Side-chain preferences of a minibinder against a Hyphomicrobiales nucleotidyltransferase domain protein

The surface covered by the binder is largely helical, with charged side chains lying beside a nonpolar stretch of alanine, leucine and phenylalanine. A glycine-containing loop and a short hydrophobic strand border it. This surface belongs to the target, a polymerase beta nucleotidyltransferase domain-containing protein from Hyphomicrobiales.

Target sequence: MARPNPESALRFPLSTIFGTEANVRVMRELSLHGGQLSVGNLINRTKISRPPILASLATLTSFQIVTESGTGYARLFSLNRGSPFYTPVQALFETEERRFADILAAVKECASLFGDKVVAAWVFGSVARGEDKASSDLDVALIADAPDIETIQNGSIDFLAAKGKELSFAPSINTLSITDLKRLRQSDDPLWKAFLNEGLVVLGPRPESIAM

Starting minibinder, 65 residues: MSAEQYLAKLEEIVEDFENGEIDAEHARRRFENAFYMFEVVGGDDPEAQERAEALLERLREALAA

Predicted structure:
């Protein structure tokens, strides 16, 4: 498919600066690091191969958002502190990082509302694996005693739905008892495997410690 | 994604600053964000908390030098 009508590079640089995943990932790594990185550092940090990294650096340097120092093997790249875009780009990636942190903190806060009744809370599934899509739910497991399951399930749905509106995520909550976990382990259920292999613990013990 | 991964991030940030690879502003900001995430996923473990706080003190000493 043909590209859209071209835009003035001088008037609308953002379409090119943010126009490829490689450009965004290179800028994220430079912003998060705050100093200078080599091509090798960028390949390792982004897991993108050398040709797209070099193309990205050439593009970002041509827009003067990235600067290069050194020569040959010692080439180092950084965000250009003199660019009008420096501070907004830093703020953008800081917001990206803080929002995800706040999402996990919301899950922890949710679990904590029930005091000792919730003994563990885990994020699992595609988000925990780093493989989620925009349409994916945030899969949350809450571990509690059987009499409390319905109350915790209903209360956590209400709490996390409000947080999801605030922080732009869709919660999917699974409240389980320790007895449920032991049954899932004994049957080698795919859900147990997900907890064990993927679970990001936000409260309490790991799955293997609780379902002995 | 684990508490150990965030502890490793905290140490990396301190080392980057001590080696002159990043400035104080970036070191503080990156450390604060990583420490926040660490406290979400690992702050309940006293040994892990002690290690994270030692890294905070190490950063404070480096910033003061």
């Amino acid at each position: 498919m043909a590209r859209p009508n071209p835009e003035s590079a001088l008037r609308f640089p953002l379409s090119t600066i943010f126009g490829t995943e490689a450009n965004v990932r290179v800028m994220r790594e430079l912003s998060l690091h705050g100093g200078q990185l080599s091509v090798g550092n960028l390949i390792n940090r982004t897991k993108i191969s050398r040709p797209p990294i070099l193309a990205s650096l050439a593009t970002l340097t041509s827009f003067q958002i990235v600067t290069e120092s050194g020569t040959g093997y010692a080439r180092l790249f950084s965000l250009n502190r003199g660019s009008p875009f420096y501070t907004p780009v830093q703020a953008l990636f800081e917001t990206e990082e803080r929002r995800f942190a706040d999402i996990l903190a919301a899950v922890k806060e949710c679990a904590s509302l029930f005091g000792d009744k919730v003994v563990a809370a885990w994020v699992f599934g595609s988000v925990a694996r780093g493989e989620d899509k925009a349409s994916s739910d945030l899969d949350v497991a809450l571990i509690a005693d059987a009499p409390d399951i319905e109350t915790i399930q209903n209360g956590s749905i209400d709490f996390l739905a409000a947080k999801g509106k605030e922080l732009s995520f869709a919660p999917s909550i699974n409240t389980l008892s320790i007895t449920d976990l032991k049954r899932l382990r004994q049957s080698d259920d795919p859900l147990w495997k997900a907890f064990l292999n993927e679970g990001l613990v936000v409260l309490g013990p790991r799955p293997e410690s609780i379902a002995m | 994604m684990s508490a150990e991964q965030y502890l490793a991030k905290l140490e990396e940030i301190v080392e980057d600053f001590e080696n002159g690879e990043i400035d104080a502003e970036h070191a503080r900001r990156r450390f604060e964000n990583a420490f926040y995430m660490f406290e979400v996923v690992g702050g309940d473990d006293p040994e892990a908390q002690e290690r994270a706080e030692a890294l905070l003190e190490r950063l404070r000493e480096a910033l003061a030098a």

The binder meets the target mainly through its second helix and the loops at either end. Each design applies one or more swaps to the best design so far. All structures and outcomes are computed rather than measured, so every statement about binding is a prediction drawn from a modeled interface. Target residues are identified as such, and all others belong to the binder.

(1) M37S yields a binder predicted to grip the target more firmly than the starting design. In the second helix, M37 rests against target F100, A101 and L104, whereas the small, polar serine only grazes target A101. Giving up nonpolar packing would usually be a cost, so the contacts do not explain the gain. The swap is carried forward.

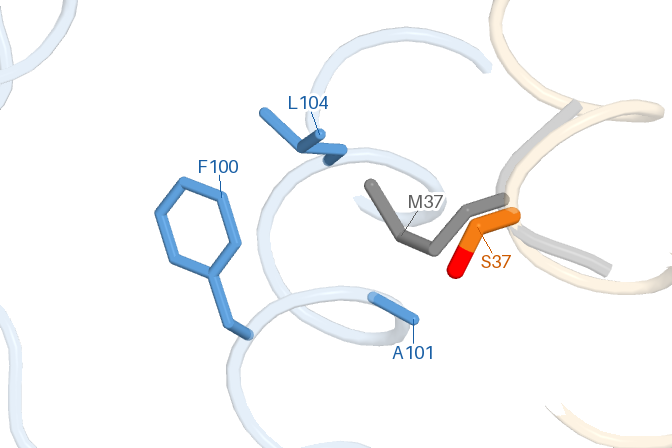
M37S beside target F100, A101 and L104, with the old side chain in gray, the new one in orange and target residues in blue. Here and below, any dashes link polar atoms that lie close in one sampled model; the text goes by what most predictions agree on, which may be fewer bonds.

(2) For the binder carrying V40Y, the modeled association is disfavored relative to the best design so far. V40, late in the second helix, lies against target L104 and A105 while its backbone hydrogen bonds to target K108. The tyrosine cannot be placed reliably, so its contacts are unknown, though its ring may be too large to sit so close to the target helix. Valine stays.

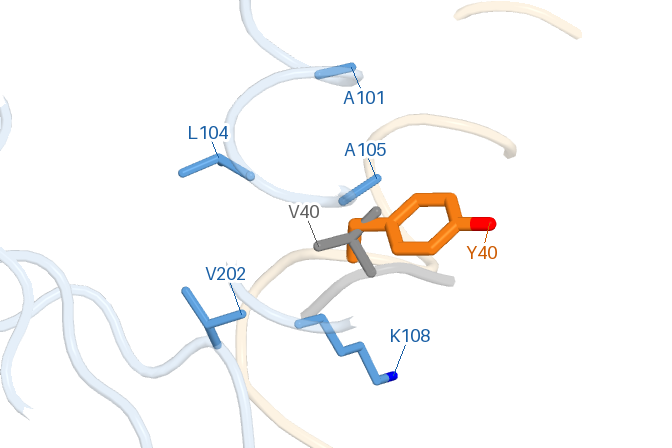
V40Y with target A101, L104, A105, K108 and V202.

(3) Together, N33R and V41I strengthen predicted binding. In the middle of the second helix, N33 only brushes target E94, E97 and R98. The longer, positive arginine forms salt bridges with those glutamates and hydrogen bonds to the backbone of target L32, a bond that R30 gives up. Position 41 remains in light contact with target L200 and V201 and now just reaches target L104. The salt bridges are the likelier source of the gain, but this design cannot separate the swaps. Both are kept.

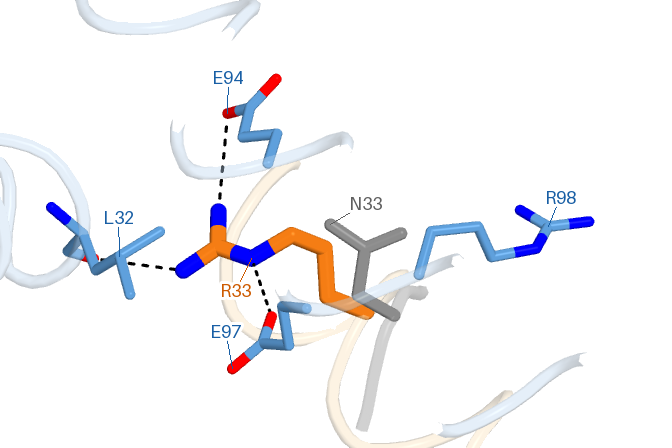
N33R with target L32, E94, E97 and R98.

(4) With Y36R, the computed interaction is severely undermined. Y36, in the second helix, lies across target R98 and A101 and hydrogen bonds to target D102. Arginine makes a salt bridge with that aspartate, but it loses the ring's packing and brings a positive charge close to target R98. These costs appear to outweigh the new ion pair, and tyrosine is retained.

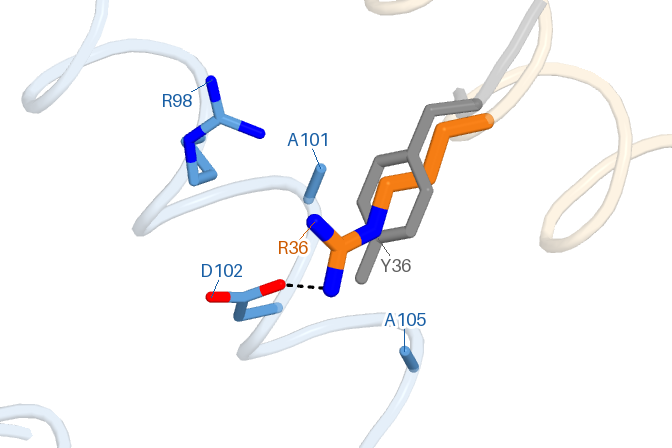
Y36R with target R98, A101, D102 and A105.

(5) The D23Y swap seems to hurt predicted binding badly. In the loop before the second helix, D23 forms a salt bridge with target R81. Tyrosine leans against that arginine without offering a countercharge, and H26 loses its own hydrogen bond to it. The aspartate, which stays, may therefore both attract target R81 and position it for H26.

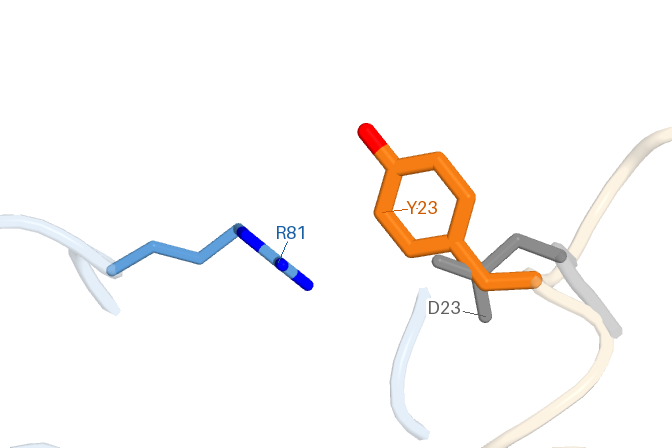
D23Y beside target R81.

(6) The V40I variant is expected to bind more avidly than the best design so far. Isoleucine preserves the contacts with target L104 and A105 and the backbone hydrogen bond to target K108, and it also reaches target A101. One extra carbon on a similarly branched side chain plausibly fills this nonpolar patch more completely without crowding it. I40 is adopted.

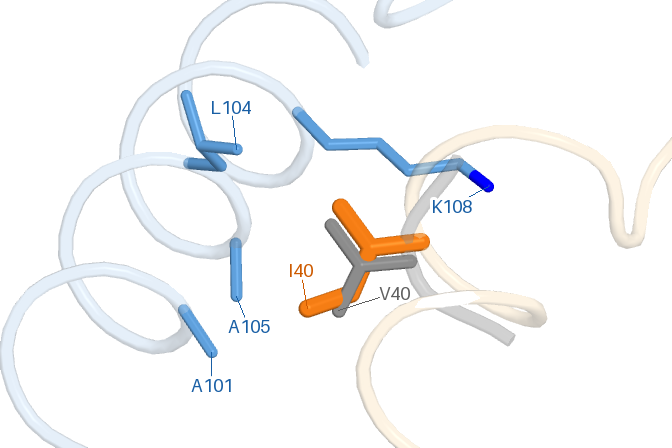
V40I with target A101, L104, A105 and K108.

(7) H26M yields a binder predicted to grip about as firmly as the best design so far. Early in the second helix, H26 sits against target G34 and hydrogen bonds to target R81, Y86 and Q90. Methionine keeps only the glycine contact, and R29 also loses a hydrogen bond to target Q90. These polar contacts may bring little net benefit, perhaps because water can satisfy the same groups. Histidine remains.

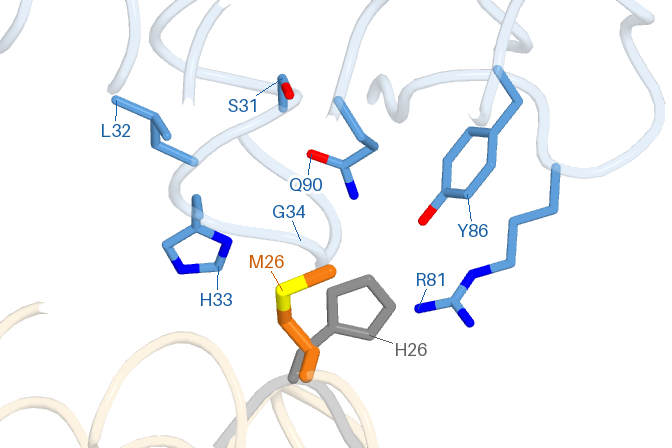
H26M with nearby target residues, including G34, R81, Y86 and Q90.

(8) For the binder carrying H26W, the modeled association is on par with the best design so far. The histidine's hydrogen bonds disappear again, as does the bond from R29 to target Q90, while the indole ring spreads over target H33, G34 and Q90. The position seems to accept quite different side chains, each of which still covers target G34. The swap is not adopted.

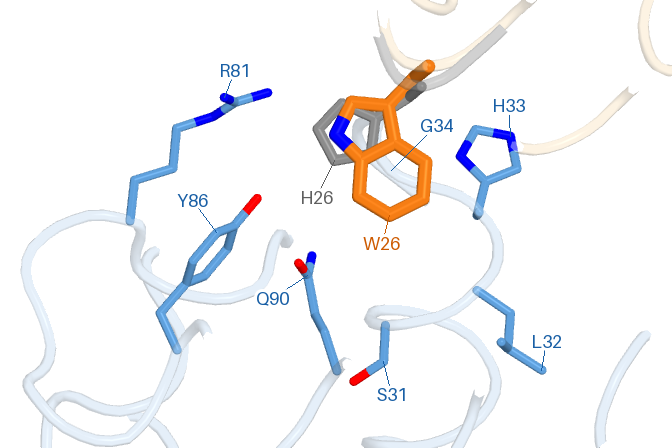
H26W with nearby target residues, including H33, G34 and Q90.

(9) I40W greatly weakens predicted binding. Isoleucine fits against target A101, L104 and A105, with its backbone bonded to target K108, but the model finds no dependable placement for tryptophan. Taken with V40Y, this suggests that the site has room for a branched aliphatic group and too little for an aromatic ring. I40 is retained.

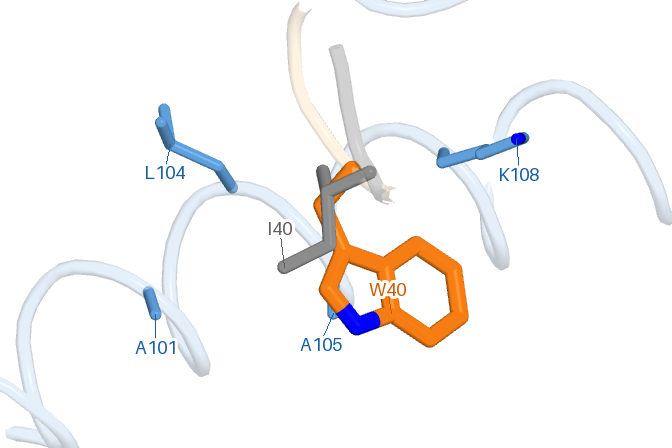
I40W with target A101, L104, A105 and K108.

(10) With I13T, the computed interaction is reinforced. Position 13 lies in the first helix, and neither isoleucine nor the smaller, more polar threonine makes lasting contact with the target. The contacts offer no explanation, and an indirect effect on how the binder's helices settle together is only conjecture. T13 is carried forward.

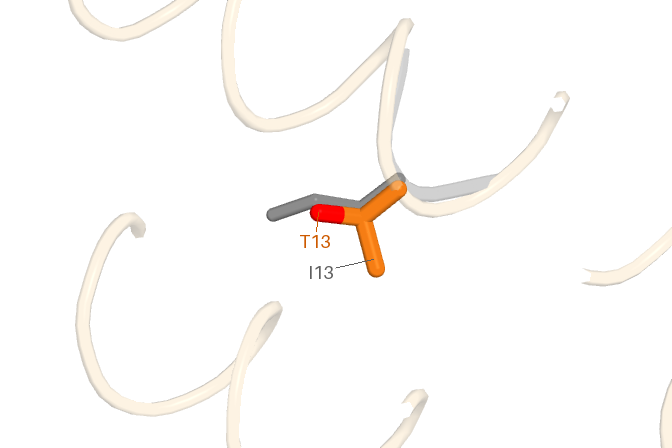
I13T, with no target residue close enough to be drawn.

(11) Combining H26M and Y36R seems to hurt predicted binding. M26 still touches target G34 but lacks the hydrogen bonds to target R81, Y86 and Q90. R36 forms a salt bridge with target D102, replacing the tyrosine's hydrogen bonds to target R98 and D102 and its packing against target R98 and A101. The earlier single swaps point to Y36R as the main liability, although the loss here is smaller than it caused alone. Neither swap is kept.

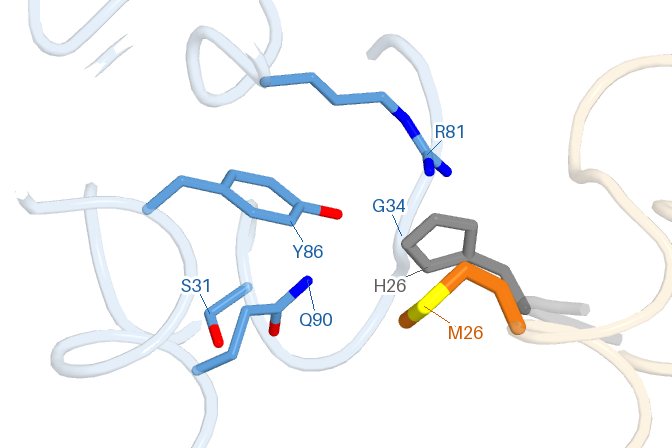
H26M with target S31, G34, R81, Y86 and Q90.

(12) The S37M variant is expected to bind more avidly than the best design so far. Serine scarcely reaches target A101, whereas methionine covers the nonpolar patch of target F100, A101 and L104. The gain comes despite lost contacts between R30 and target L32 and between I41 and target L104, and a lost hydrogen bond from Y36 to target R98. Because the opposite swap is favored in design 1, the preference probably depends on the intervening changes at positions 13, 33, 40 or 41. Methionine is reinstated.

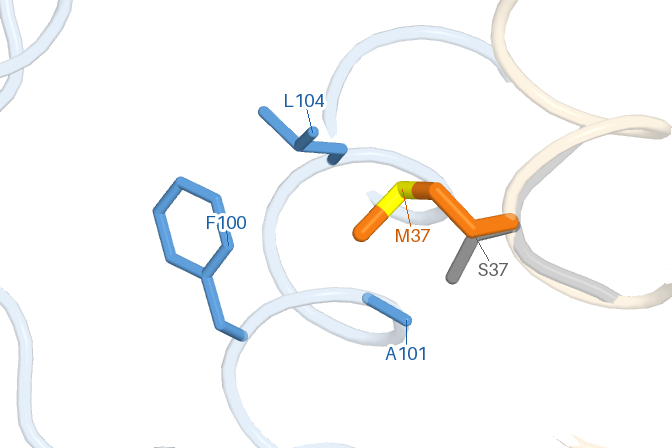
S37M with target F100, A101 and L104.

(13) R33N yields a binder predicted to grip less firmly than the best design so far. Asparagine hydrogen bonds to target E94 and E97 but loses the salt bridges and the bond to the backbone of target L32. R30 regains contact with that leucine, yet R29 loses its salt bridge to target E94, and I40 and D44 lose their bonds to target K108. This reversal isolates position 33 and supports a benefit from arginine itself, probably through its charge and reach. R33 stays.

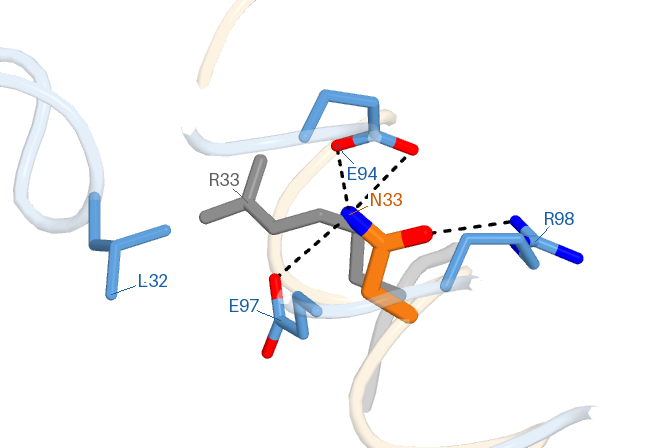
R33N with target L32, E94, E97 and R98.

(14) For the binder carrying R30W, the modeled association is strongly disfavored relative to the best design so far. R30, in the second helix, lies along target H33 and hydrogen bonds to its backbone. No trustworthy arrangement emerges for tryptophan, so the cause is uncertain, but a broad, rigid ring may be unable to follow the path of the flexible arginine. R30 is retained.

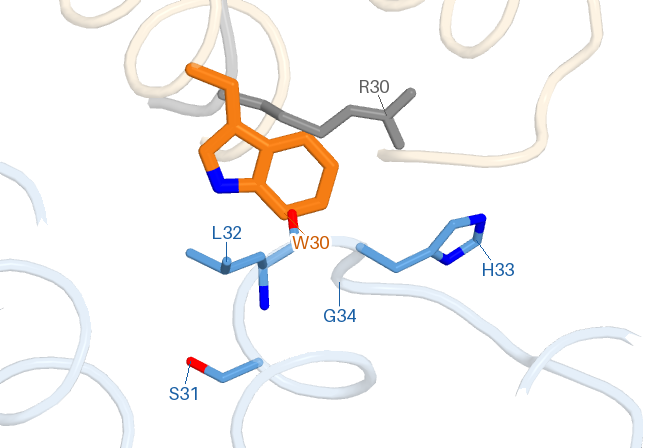
R30W with target S31, L32, H33 and G34.

(15) D44S leaves predicted binding essentially unchanged. D44, in the loop after the second helix, forms a salt bridge with target K108. Serine has no persistent partner on the target, while R30 gains a contact with target L32. Either this peripheral ion pair is worth little or the new contact offsets its loss. Aspartate remains.

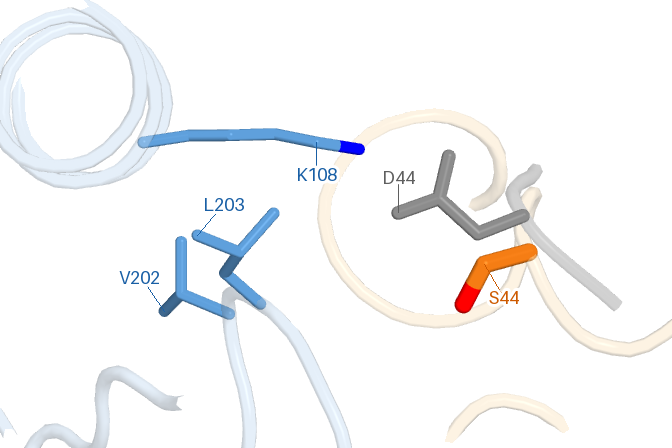
D44S with target K108, V202 and L203.

(16) With I22Q, the computed interaction is sharply undermined. In the loop before the second helix, I22 rests on target G34, whose lack of a side chain allows close approach. Glutamine instead hydrogen bonds to the backbone of target H33. R30 loses its own bond to that backbone and ends up near the like charge of target R45, which suggests that the new amide displaces it. Isoleucine stays.

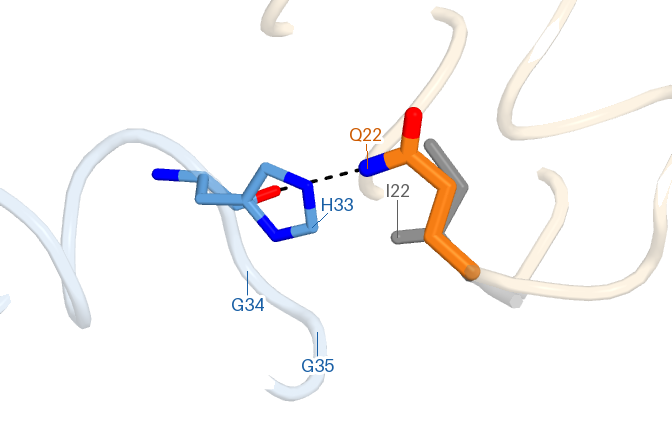
I22Q with target H33, G34 and G35.

(17) The D23W swap seems to hurt predicted binding. Like tyrosine, tryptophan trades the salt bridge for packing against target R81, and H26 again loses its hydrogen bond to that arginine. The penalty is milder than for D23Y, but both results suggest that an aromatic ring is a poor substitute for negative charge in this loop. D23 is retained.

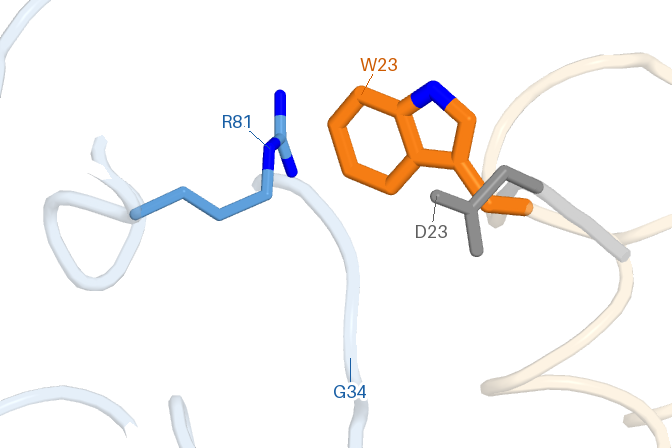
D23W with target G34 and R81.

The best design overall is design 12, which differs from the start by I13T, N33R, V40I and V41I. It is predicted to bind far better than the starting design, and its interface is modeled with confidence.

Final sequence: MSAEQYLAKLEETVEDFENGEIDAEHARRRFERAFYMFEIIGGDDPEAQERAEALLERLREALAA

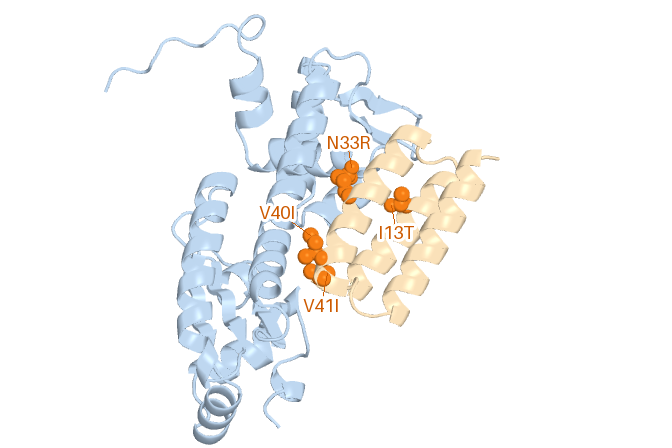
The whole final complex, with the target in pale blue, the binder in pale orange and side chains that differ from the start as orange spheres.

The predictions favor a binder whose second helix follows the changing chemistry of the target's helical face. Opposite target E94 and E97 they favor arginine at position 33, alongside R29. At position 36 they prefer tyrosine, which can both pack and hydrogen bond, to a positive charge beside target R98. Over target A101, L104 and A105, position 40 does best with isoleucine, less well with valine and poorly with aromatic rings. M37 covers the adjoining nonpolar patch, although it is favored over serine only in the later context.

Around target H33, G34 and R81, the predictions favor a nonpolar isoleucine at position 22, an acidic side chain at 23 and an arginine at 30 that reaches the target backbone. Positions 26 and 44 tolerate the swaps tried, T13 is favored without an evident contact, and the separate value of I41 is unknown. The changes to avoid, by these predictions, are bulky rings at positions 23, 30 and 40, arginine at 36, and a polar side chain at 22 that could compete with R30 for the target backbone.